The site on MMP0286, a UPF0248 protein from Methanococcus maripaludis, posed a problem of mixed chemistry. Arginines, lysines and histidines lay among acidic side chains and a few hydrophobic ones, so an antibody Fv had to cover nonpolar surface without burying charges unpaired.

Target sequence: MLKELINKLLWHPDYNPEDYIINYLHRGAENDEKSVPLKNIVIEDSFLVFDETHIPFHRILEIVNTKTGEIIYKKR

Starting Fv: VH: QLQLQESGPGLVKPSETLTLTCTVSGGSVSDEDYTWVWIRQPPGKGLEWIGHIHGGEFADYNPSLKSRVTVSVDTSKNQFSLKLNSVAATDTALYYCARDYIDDDGKTEMIWGQGTLVTVSS VL: QSALTQPASVSGSPGQSITISCTGTSSDGEEFNSVSWYQQHPGKAPELMIYKVSNRPSGVSDRFSGSKSGNTASLTISGLQAEDEADYYCSSYDDNEKMVFGGGTKLTVL

A model of the two together, with the target as the first chain:
């Protein structure tokens, strides 16, 4: 489900990857949260990958459209 | 009830490879939610993070040890392992395995094994 | 090599309060959003006492409290008891969730 959503935002013609950010759980960051632009990631198995960083999908907290403010996915 | 138990040799000769295993009871090493950790403590000294493996799939290591260390998972035995190549006297330590967990609200659990002493000596 | 500095030892008398400090080398304070404190009795594994600067896990006495100011975190133990005599470690996570430990502090109860 989450992998299918992210792939849709990355590859489906109705969506622009530059419009989205992913907020994820990351200890060491302010409020244990960090953001990465969707355009900067690739998917490997159940991980987001960017800049040699691997974030498991279960650490994804929300996906937000930065142009509209719409929350596309929220874990809670 | 989750339990972690380290096992391996108590004595290793210099330049050889140290292999330790951590047997997990009451949980699964393949559970994506958990991080499986190796930490060591030289006698009379502090704690040093060695490395970990996320969700059984991706490992990260202490930069000072990265060239010599591998952490891996064996799902059939419900174990995760530490391999440290080319050991020296400075690798003498009490070795712990642990399970690290944080939920969506930032609530943290850290469950440690009892530790196993490894001595590197001729 | 720990990037977190702790005093080597502290002491206090039963019933008093003591504070153990943990100071990072970075001035941006980002490493200190996730400071944890561990208690280790002789011959035993460490136990998590505080996570995320000031939160206590279930079962940890409210005599243990945590705080931070700038790049210094503090563990305070009030109503000091003999069983509090132990080694205490702070830890944090870097941007890739790699753990860093302080050098440890031996608490002696007099």
């Amino acid at each position: 489900m989450l992998k299918e959503l992210i792939n849709k935002l990355l590859w489906h013609p109705d969506y622009n990857p530059e419009d989205y950010i992913i907020n994820y759980l990351h200890r060491g960051a302010e409020n244990d949260e960090k953001s990465v632009p969707l355009k900067n990631i690739v998917i490997e198995d159940s991980f987001l990958v960017f800049d040699e960083t691997h974030i498991p999908f279960h650490r994804i907290l929300e996906i937000v459209n930065t142009k509209t403010g719409e929350i596309i996915y929220k874990k809670r | 009830q989750l339990q972690l138990q380290e096992s391996g040799p108590g004595l290793v000769k210099p330049s050889e490879t140290l292999t330790l295993t951590c047997t997990v009871s009451g949980g699964s090493v393949s559970d994506e939610d958990y991080t499986w950790v190796w930490i060591r403590q030289p006698p009379g000294k502090g704690l040093e993070w060695i490395g970990h493996i996320h969700g059984g799939e991706f490992a990260d290591y202490n930069p000072s040890l990265k060239s010599r260390v591998t952490v891996s998972v064996d799902t059939s035995k419900n174990q995760f392992s530490l391999k440290l190549n080319s050991v020296a006297a400075t690798d003498t330590a009490l070795y712990y395995c642990a399970r690290d967990y944080i939920d969506d609200d930032g609530k943290t659990e850290m469950i440690w094994g009892q530790g196993t002493l490894v001595t590197v000596s001729s | 090599q720990s990037a977190l500095t702790q005093p080597a030892s502290v002491s206090g008398s039963p019933g008093q309060s003591i504070t153990i400090s943990c100071t990072g080398t970075s001035s941006d304070g980002e490493e200190f959003n996730s400071v944890s404190w561990y208690q280790q009795h002789p011959g035993k594994a460490p136990e998590l006492m505080i996570y995320k600067v000031s939160n206590r896990p279930s079962g940890v006495s409210d005599r243990f409290s945590g705080s931070k100011s700038g790049n210094t975190a503090s563990l305070t133990i009030s109503g000091l008891q003999a069983e509090d005599e132990a080694d205490y470690y702070c830890s944090s996570y870097d941007d890739n969730e790699k753990m860093v430990f302080g050098g440890g502090t031996k608490l002696t109860v007099l």

All structures and binding effects described here were computed, not measured. Residues are numbered sequentially along each chain. Each variant was built on and compared with the running best, and its edits were kept only where stated.

## Variant 1: CDR-H1 and L1

Heavy-chain Asp33 to Glu was paired with light-chain Glu31 to Arg. The old residues grazed target His58 and Gly28, respectively. Predicted affinity hardly moved. The arginine made a backbone hydrogen bond with Gly28, but a salt bridge to target Lys34 disappeared elsewhere, perhaps offsetting it.

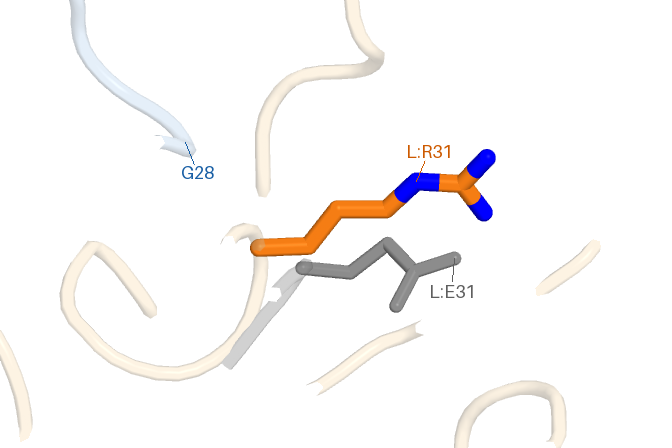
Light-chain Glu31 to Arg beside target Gly28, with the old side chain gray, the new one orange and the target blue. Here and below, any dashes link polar atoms that lie close in one sampled model; the text goes by what most predictions agree on, which may be fewer bonds.

## Variant 2: CDR-H1, H2 and L1

Heavy-chain Asp31 to Asn, Gly55 to Ala and Glu57 to Gly accompanied light-chain Glu31 to Arg. Only Glu57 had substantial contact, lying against target Phe47 and near the like-charged Asp45. The predicted effect was neutral. Glycine removed that likely repulsion along with the packing, and CDR-L3 lost polar contacts.

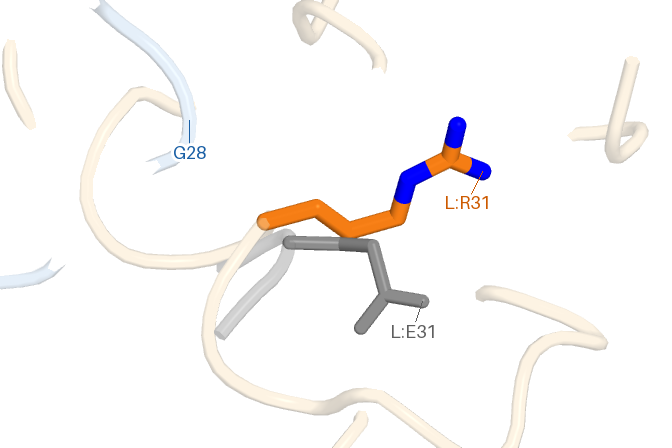
Light-chain Glu31 to Arg near target Gly28.

## Variant 3: CDR-H1, H2 and L3

The edits were heavy-chain Asp33 to Ala and Glu57 to Asp, by target His58 and Phe47, and light-chain Asn96 to Gln, replacing a hydrogen-bond partner of target Thr53. The modelled interaction was about as strong as before. Aspartate still rested on Phe47, while glutamine only brushed the target; new contacts to target Arg76 may have compensated.

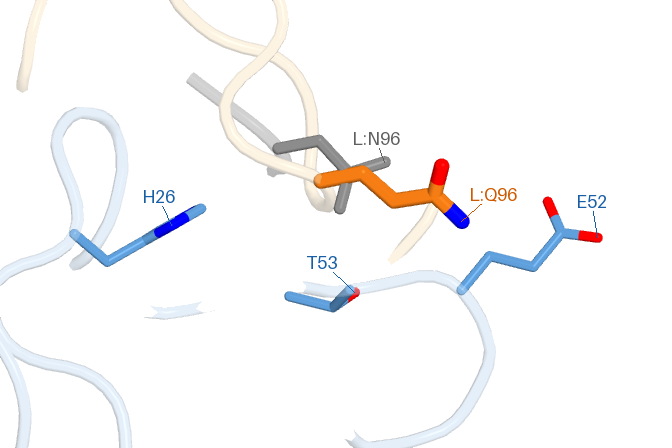
Light-chain Asn96 to Gln with target His26, Glu52 and Thr53.

## Variant 4: Four loops

Heavy-chain His54 to Ile and Gly106 to Glu joined light-chain Glu31 to Tyr and Asn96 to Leu. The histidine had packed against target Phe47 and the asparagine had bonded to target Thr53. Predicted affinity was similar, but the complex could not be modelled reliably enough to interpret.

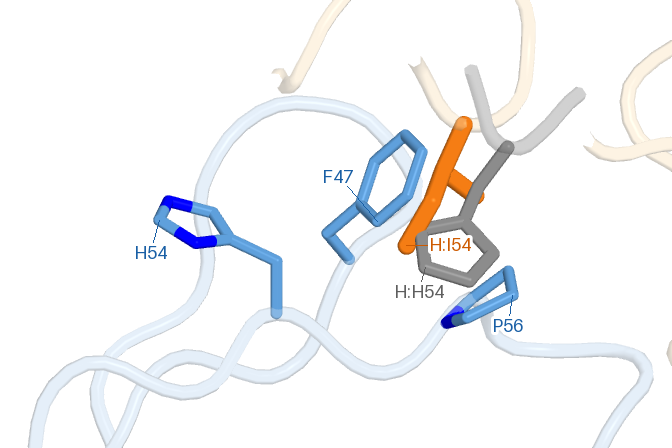
Heavy-chain His54 to Ile with target Phe47, His54 and Pro56.

## Variant 5: CDR-H2, H3, L1 and L3

Heavy-chain His54 to Tyr and Ile102 to Phe came with light-chain Glu31 to Arg and Asp95 to Ser. On the target, the histidine had touched Phe47, the isoleucine Leu25 and Arg27, and the aspartate His26 and Lys34.

The modelled interface improved, making this the running best. Tyrosine now spanned target Phe47 and Pro56, and phenylalanine covered target Leu25, Arg27 and Asp32. The arginine had no steady contact and serine gave up the Lys34 salt bridge, so broader aromatic packing seemed the likeliest cause, although no edit was isolated.

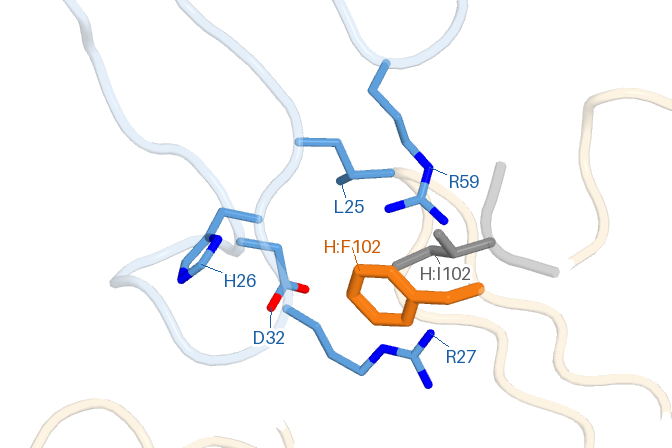
Heavy-chain Ile102 to Phe among target Leu25, His26, Arg27, Asp32 and Arg59.

## Variant 6: Two light-chain positions

Light-chain Glu30 to Asp shortened the salt-bridge partner of target Lys34, and light-chain Ser95 to Asn changed a residue skimming target His26. Neither a gain nor a loss was predicted. Aspartate kept the bridge and hydrogen-bonded to His26, suggesting that either acid could serve.

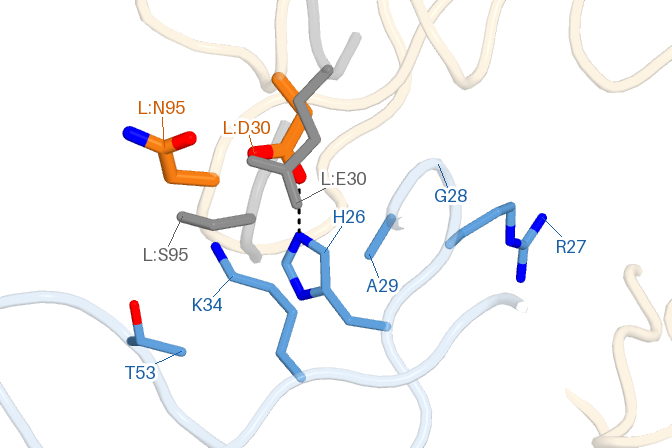
Light-chain Glu30 to Asp and Ser95 to Asn near target His26, Lys34 and Thr53.

## Variant 7: Adjacent CDR-H3 aspartates

Heavy-chain Asp103 to Val and Asp104 to Gln replaced a marginal neighbour of target Leu25 and a salt-bridge partner of target Arg76. Predicted affinity was lower, and no dependable binding geometry emerged. Removing two acids near a basic patch plausibly cost attraction.

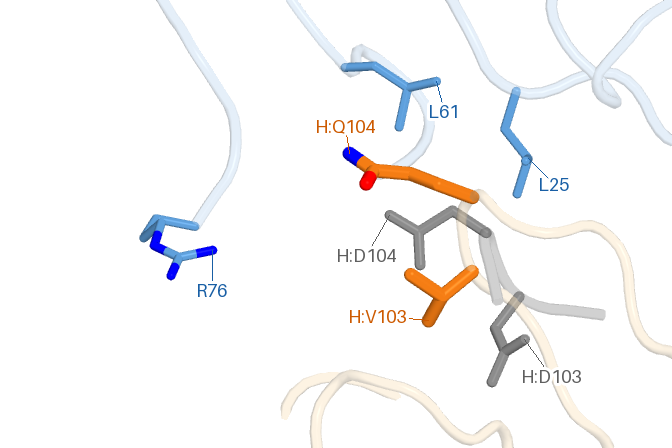
Heavy-chain Asp103 to Val and Asp104 to Gln with target Leu25, Leu61 and Arg76.

## Variant 8: CDR-H2 and H3

Heavy-chain Tyr54 to Val, Asp104 to Asn and Gly106 to Lys altered the packing on target Phe47 and Pro56, the bridge to target Arg76 and a faint contact with target Asp32. The modelled interaction held roughly level. Valine scarcely reached its neighbours, but asparagine hydrogen-bonded to target Lys75 and lysine paired with target Glu33, possibly repaying the losses.

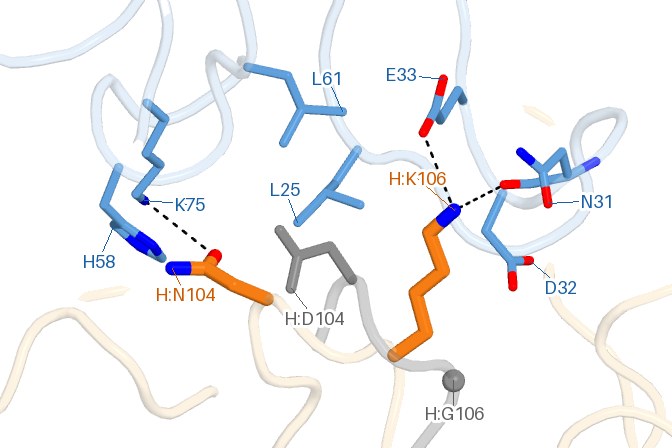
Heavy-chain Asp104 to Asn and Gly106 to Lys near target Asp32, Glu33 and Lys75.

## Variant 9: Two phenylalanines and a glutamate

Heavy-chain Glu57 to Ile, near target Asp45, was combined with heavy-chain Phe58 to Lys and Phe102 to His. The first ring had covered target Phe47 and His54, the second target Leu25, Arg27 and Asp32. The predicted effect was negative. Lysine kept the same neighbours, and histidine hydrogen-bonded to Arg27 but left Asp32. Polar replacements probably packed less favourably.

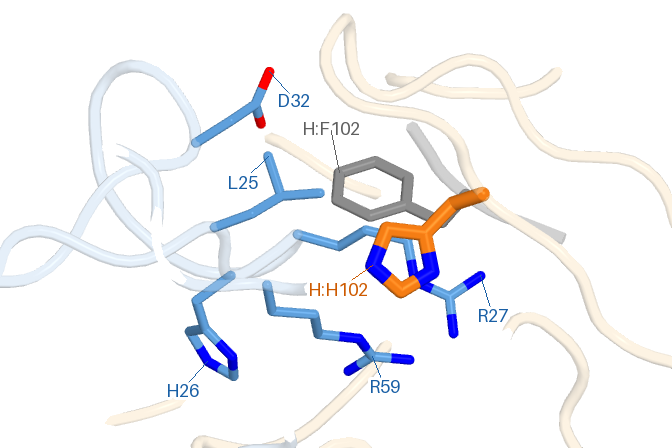
Heavy-chain Phe102 to His beside target Leu25, Arg27 and Asp32.

## Variant 10: CDR-H3, L1 and L3

Heavy-chain Phe102 to His and Asp104 to Tyr were made with light-chain Ser34 to Trp and Asn96 to Tyr. The phenylalanine and serine had both contacted target Arg27, and the aspartate target Arg76. The set was expected to reduce affinity. Placement of the Fv was uncertain, so crowding around Arg27 remained a guess.

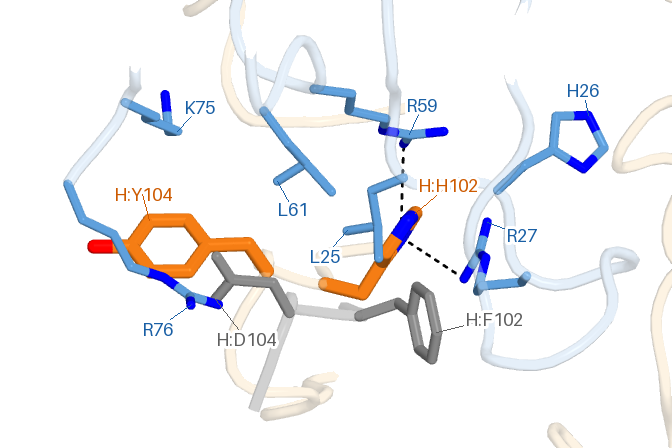
Heavy-chain Phe102 to His and Asp104 to Tyr near target Leu25, Arg27 and Arg76.

## Variant 11: CDR-H3 and L3

Heavy-chain Phe102 to Ile restored the original residue over target Leu25 and Arg27, while light-chain Asn96 to His changed one grazing target Thr53. The modelled interaction got weaker. Isoleucine missed target Asp32, and histidine made little contact. This supported a role for the ring, though the second edit prevented firm attribution.

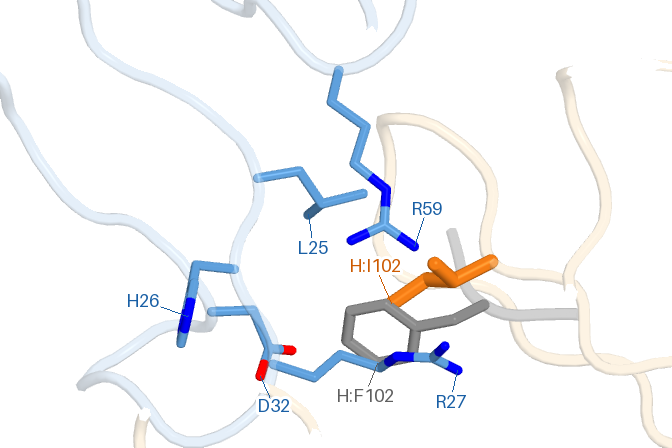
Heavy-chain Phe102 to Ile with target Leu25, Arg27 and Asp32.

## Variant 12: Tryptophan and tyrosine

Heavy-chain Asp100 to Trp replaced a salt-bridge partner of target Arg27, alongside light-chain Ser95 to Tyr near target His26. Predicted affinity was far lower, with no trustworthy pose. Exchanging the arginine's countercharge for a bulky ring was a likely cause, but the tyrosine may have contributed.

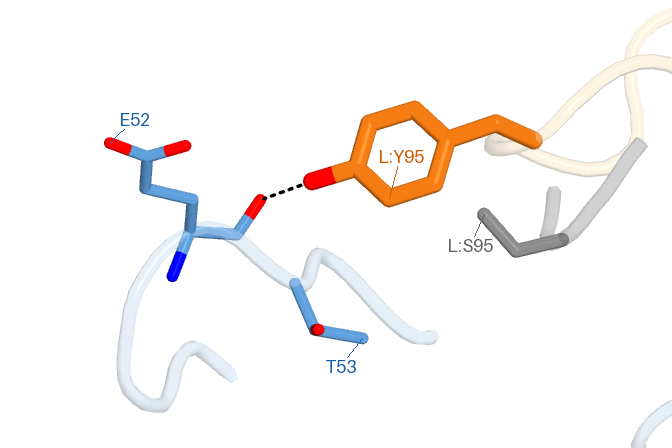
Light-chain Ser95 to Tyr near target Glu52 and Thr53, with the old binder laid onto the new pose.

## Variant 13: CDR-H1 and H2

Heavy-chain Asp33 to Glu, Thr35 to Ile and Gly55 to Ala changed residues that only brushed target His58, Arg59 and Phe47, respectively. Predicted affinity was higher, and all three entered the running best. Isoleucine lightly touched target Arg27 as well as Arg59, and light-chain Lys52 regained packing against target Asp32. These small differences did not clearly explain the gain.

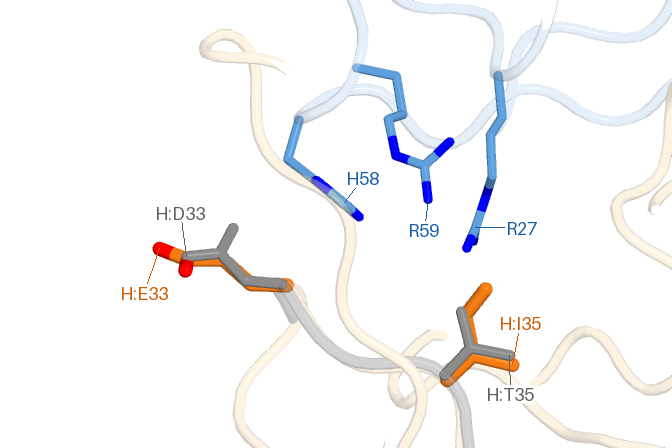
Heavy-chain Thr35 to Ile and Asp33 to Glu with target Arg27, His58 and Arg59.

## Variant 14: Longer CDR-H3 acids

Heavy-chain Asp100 to Glu and Asp103 to Glu lengthened the partner of target Arg27 and a loose neighbour of target Leu25. The predicted effect was negligible. The Arg27 bridge survived and Glu103 paired with target Arg59 and Lys75, but the pose shifted and packing on target Phe47 and Leu25 was reduced, apparently an even trade.

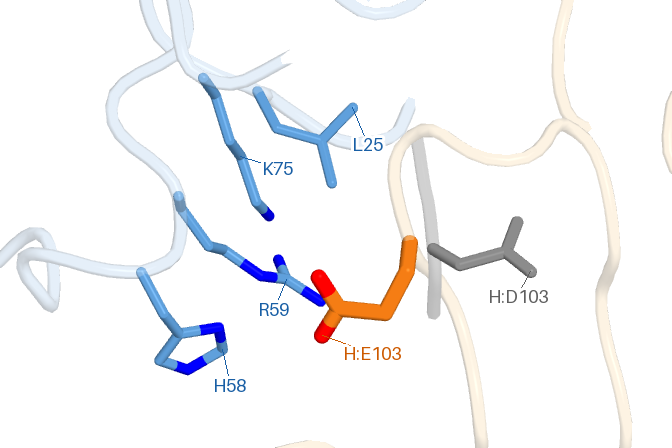
Heavy-chain Asp103 to Glu with target Leu25, His58, Arg59 and Lys75.

## Variant 15: All three heavy-chain loops

The heavy-chain edits were Glu33 to Leu, Phe58 to Leu and Asp104 to Gln. On the target, the glutamate had grazed His58, the ring had covered Phe47 and His54, and the aspartate had touched Leu25. The modelled interface deteriorated. All three replacements packed against the target, but light-chain Asn96 lost its hydrogen bonds. That loss, or the missing ring or charges, could have been responsible.

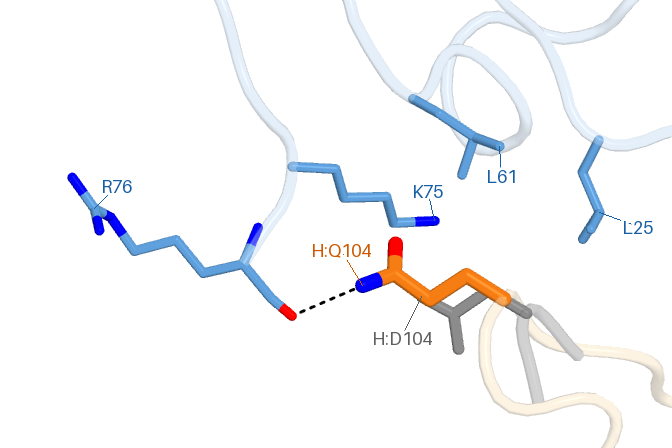
Heavy-chain Asp104 to Gln among target Leu25, Leu61, Lys75 and Arg76.

## Variant 16: CDR-H2 and L3

Heavy-chain Glu57 to Gly removed the acid near target Asp45, and light-chain Asn96 to Leu replaced a residue hydrogen-bonded to the backbone of target Glu52 and His54. The pair was expected to enhance affinity and joined the running best. Glycine skimmed target Phe47, while leucine lay against Glu52. Less repulsion and added nonpolar contact may have helped, though each edit had earlier appeared in a neutral combination.

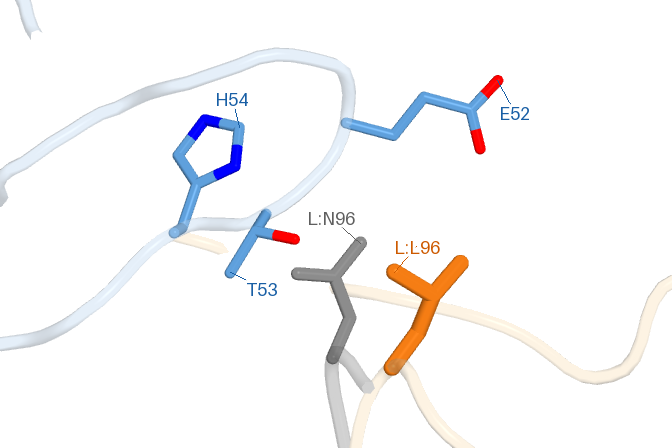
Light-chain Asn96 to Leu with target Glu52, Thr53 and His54.

## Variant 17: CDR-H2, H3 and L1

Heavy-chain Phe58 to Leu and Asp103 to Tyr accompanied light-chain Arg31 to Tyr. Only the phenylalanine had packed firmly, against target Phe47 and His54. The modelled interaction became much weaker. Leucine retained those neighbours, neither tyrosine found a steady partner, and packing on target Pro56 and Leu25 was lost elsewhere. The contacts did not fully account for so large a drop.

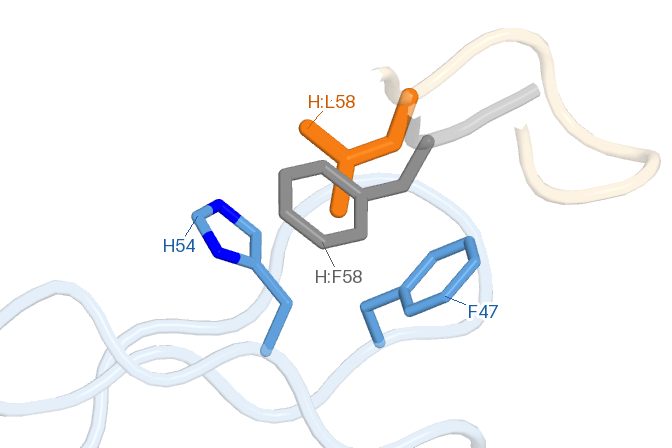
Heavy-chain Phe58 to Leu beside target Phe47 and His54.

## Variant 18: Larger side chains

Heavy-chain Gly56 to Leu, by target Ser46 and Phe47, came with heavy-chain Phe102 to Trp and light-chain Tyr93 to Trp, both on target Arg27. Predicted affinity stayed about the same. Leucine added packing and Trp102 reached target Arg59, but the tyrosine's hydrogen bond and the salt bridges of light-chain Glu97 vanished, probably cancelling the benefit.

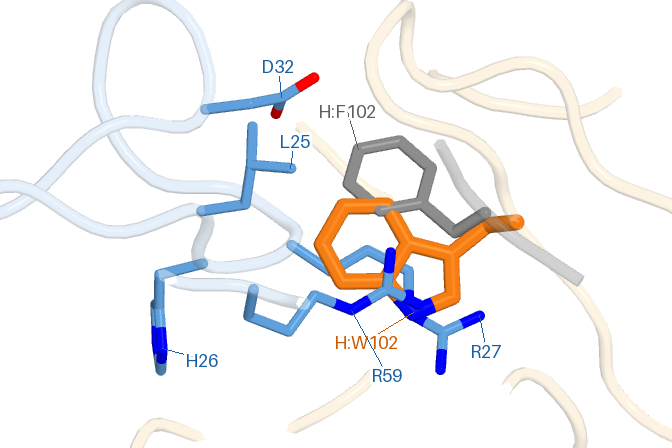
Heavy-chain Phe102 to Trp among target Leu25, His26, Arg27, Asp32 and Arg59.

## Variant 19: Three acids and a ring

Heavy-chain Asp60 to Glu and Asp105 to Ser were combined with light-chain Glu30 to Asp and Phe32 to Met. Asp105 had bridged to target Arg76 and Glu30 to target Lys34; the others had no steady contact. The modelled interface was of similar quality. The Lys34 bridge persisted while bridges to Arg76 were lost, suggesting that the latter were dispensable here.

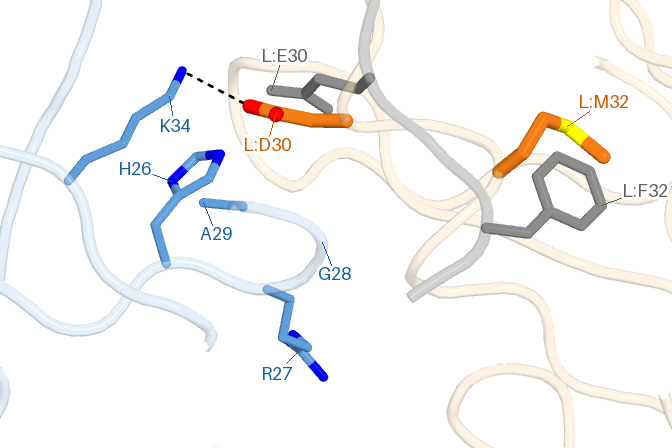
Light-chain Glu30 to Asp and Phe32 to Met near target Gly28, Ala29 and Lys34.

## The resulting design

Variant 16, which also carried the edits of variants 5 and 13, was the overall best. Its predicted affinity was far higher than that of the starting Fv, with moderate confidence in the modelled interface.

Final Fv: VH: QLQLQESGPGLVKPSETLTLTCTVSGGSVSDEEYIWVWIRQPPGKGLEWIGHIYAGGFADYNPSLKSRVTVSVDTSKNQFSLKLNSVAATDTALYYCARDYFDDDGKTEMIWGQGTLVTVSS VL: QSALTQPASVSGSPGQSITISCTGTSSDGERFNSVSWYQQHPGKAPELMIYKVSNRPSGVSDRFSGSKSGNTASLTISGLQAEDEADYYCSSYDSLEKMVFGGGTKLTVL

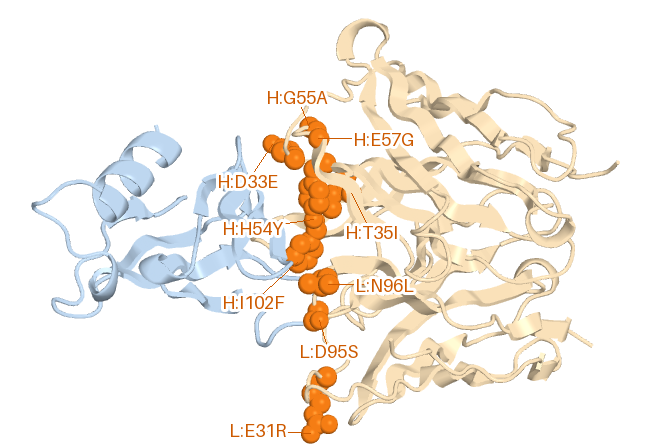
The final complex, with the target pale blue, the binder pale orange and side chains differing from the start as orange spheres.

## What this target wants from a binder

The predictions favoured surrounding target Arg27 with acids and rings. Heavy-chain Asp100 and light-chain Glu97 supplied countercharge, light-chain Tyr93 a hydrogen bond, and heavy-chain Phe102 a broad face extending to target Leu25. Tryptophan was tolerated at that last position, whereas variants introducing histidine or isoleucine fared worse.

Around target Phe47, they favoured heavy-chain Tyr54 and Phe58. Every variant replacing Phe58 had lower predicted affinity, although always with other edits present, while Tyr54 was replaceable in one combination. Heavy-chain Gly57 with light-chain Leu96 was favoured as a pair, and either acid at light-chain position 30 suited target Lys34.

The predictions argued against combinations that put bulk in place of heavy-chain Asp100 or removed both heavy-chain Asp103 and Asp104. Extra salt bridges brought no predicted gain when aromatic packing was lost in exchange.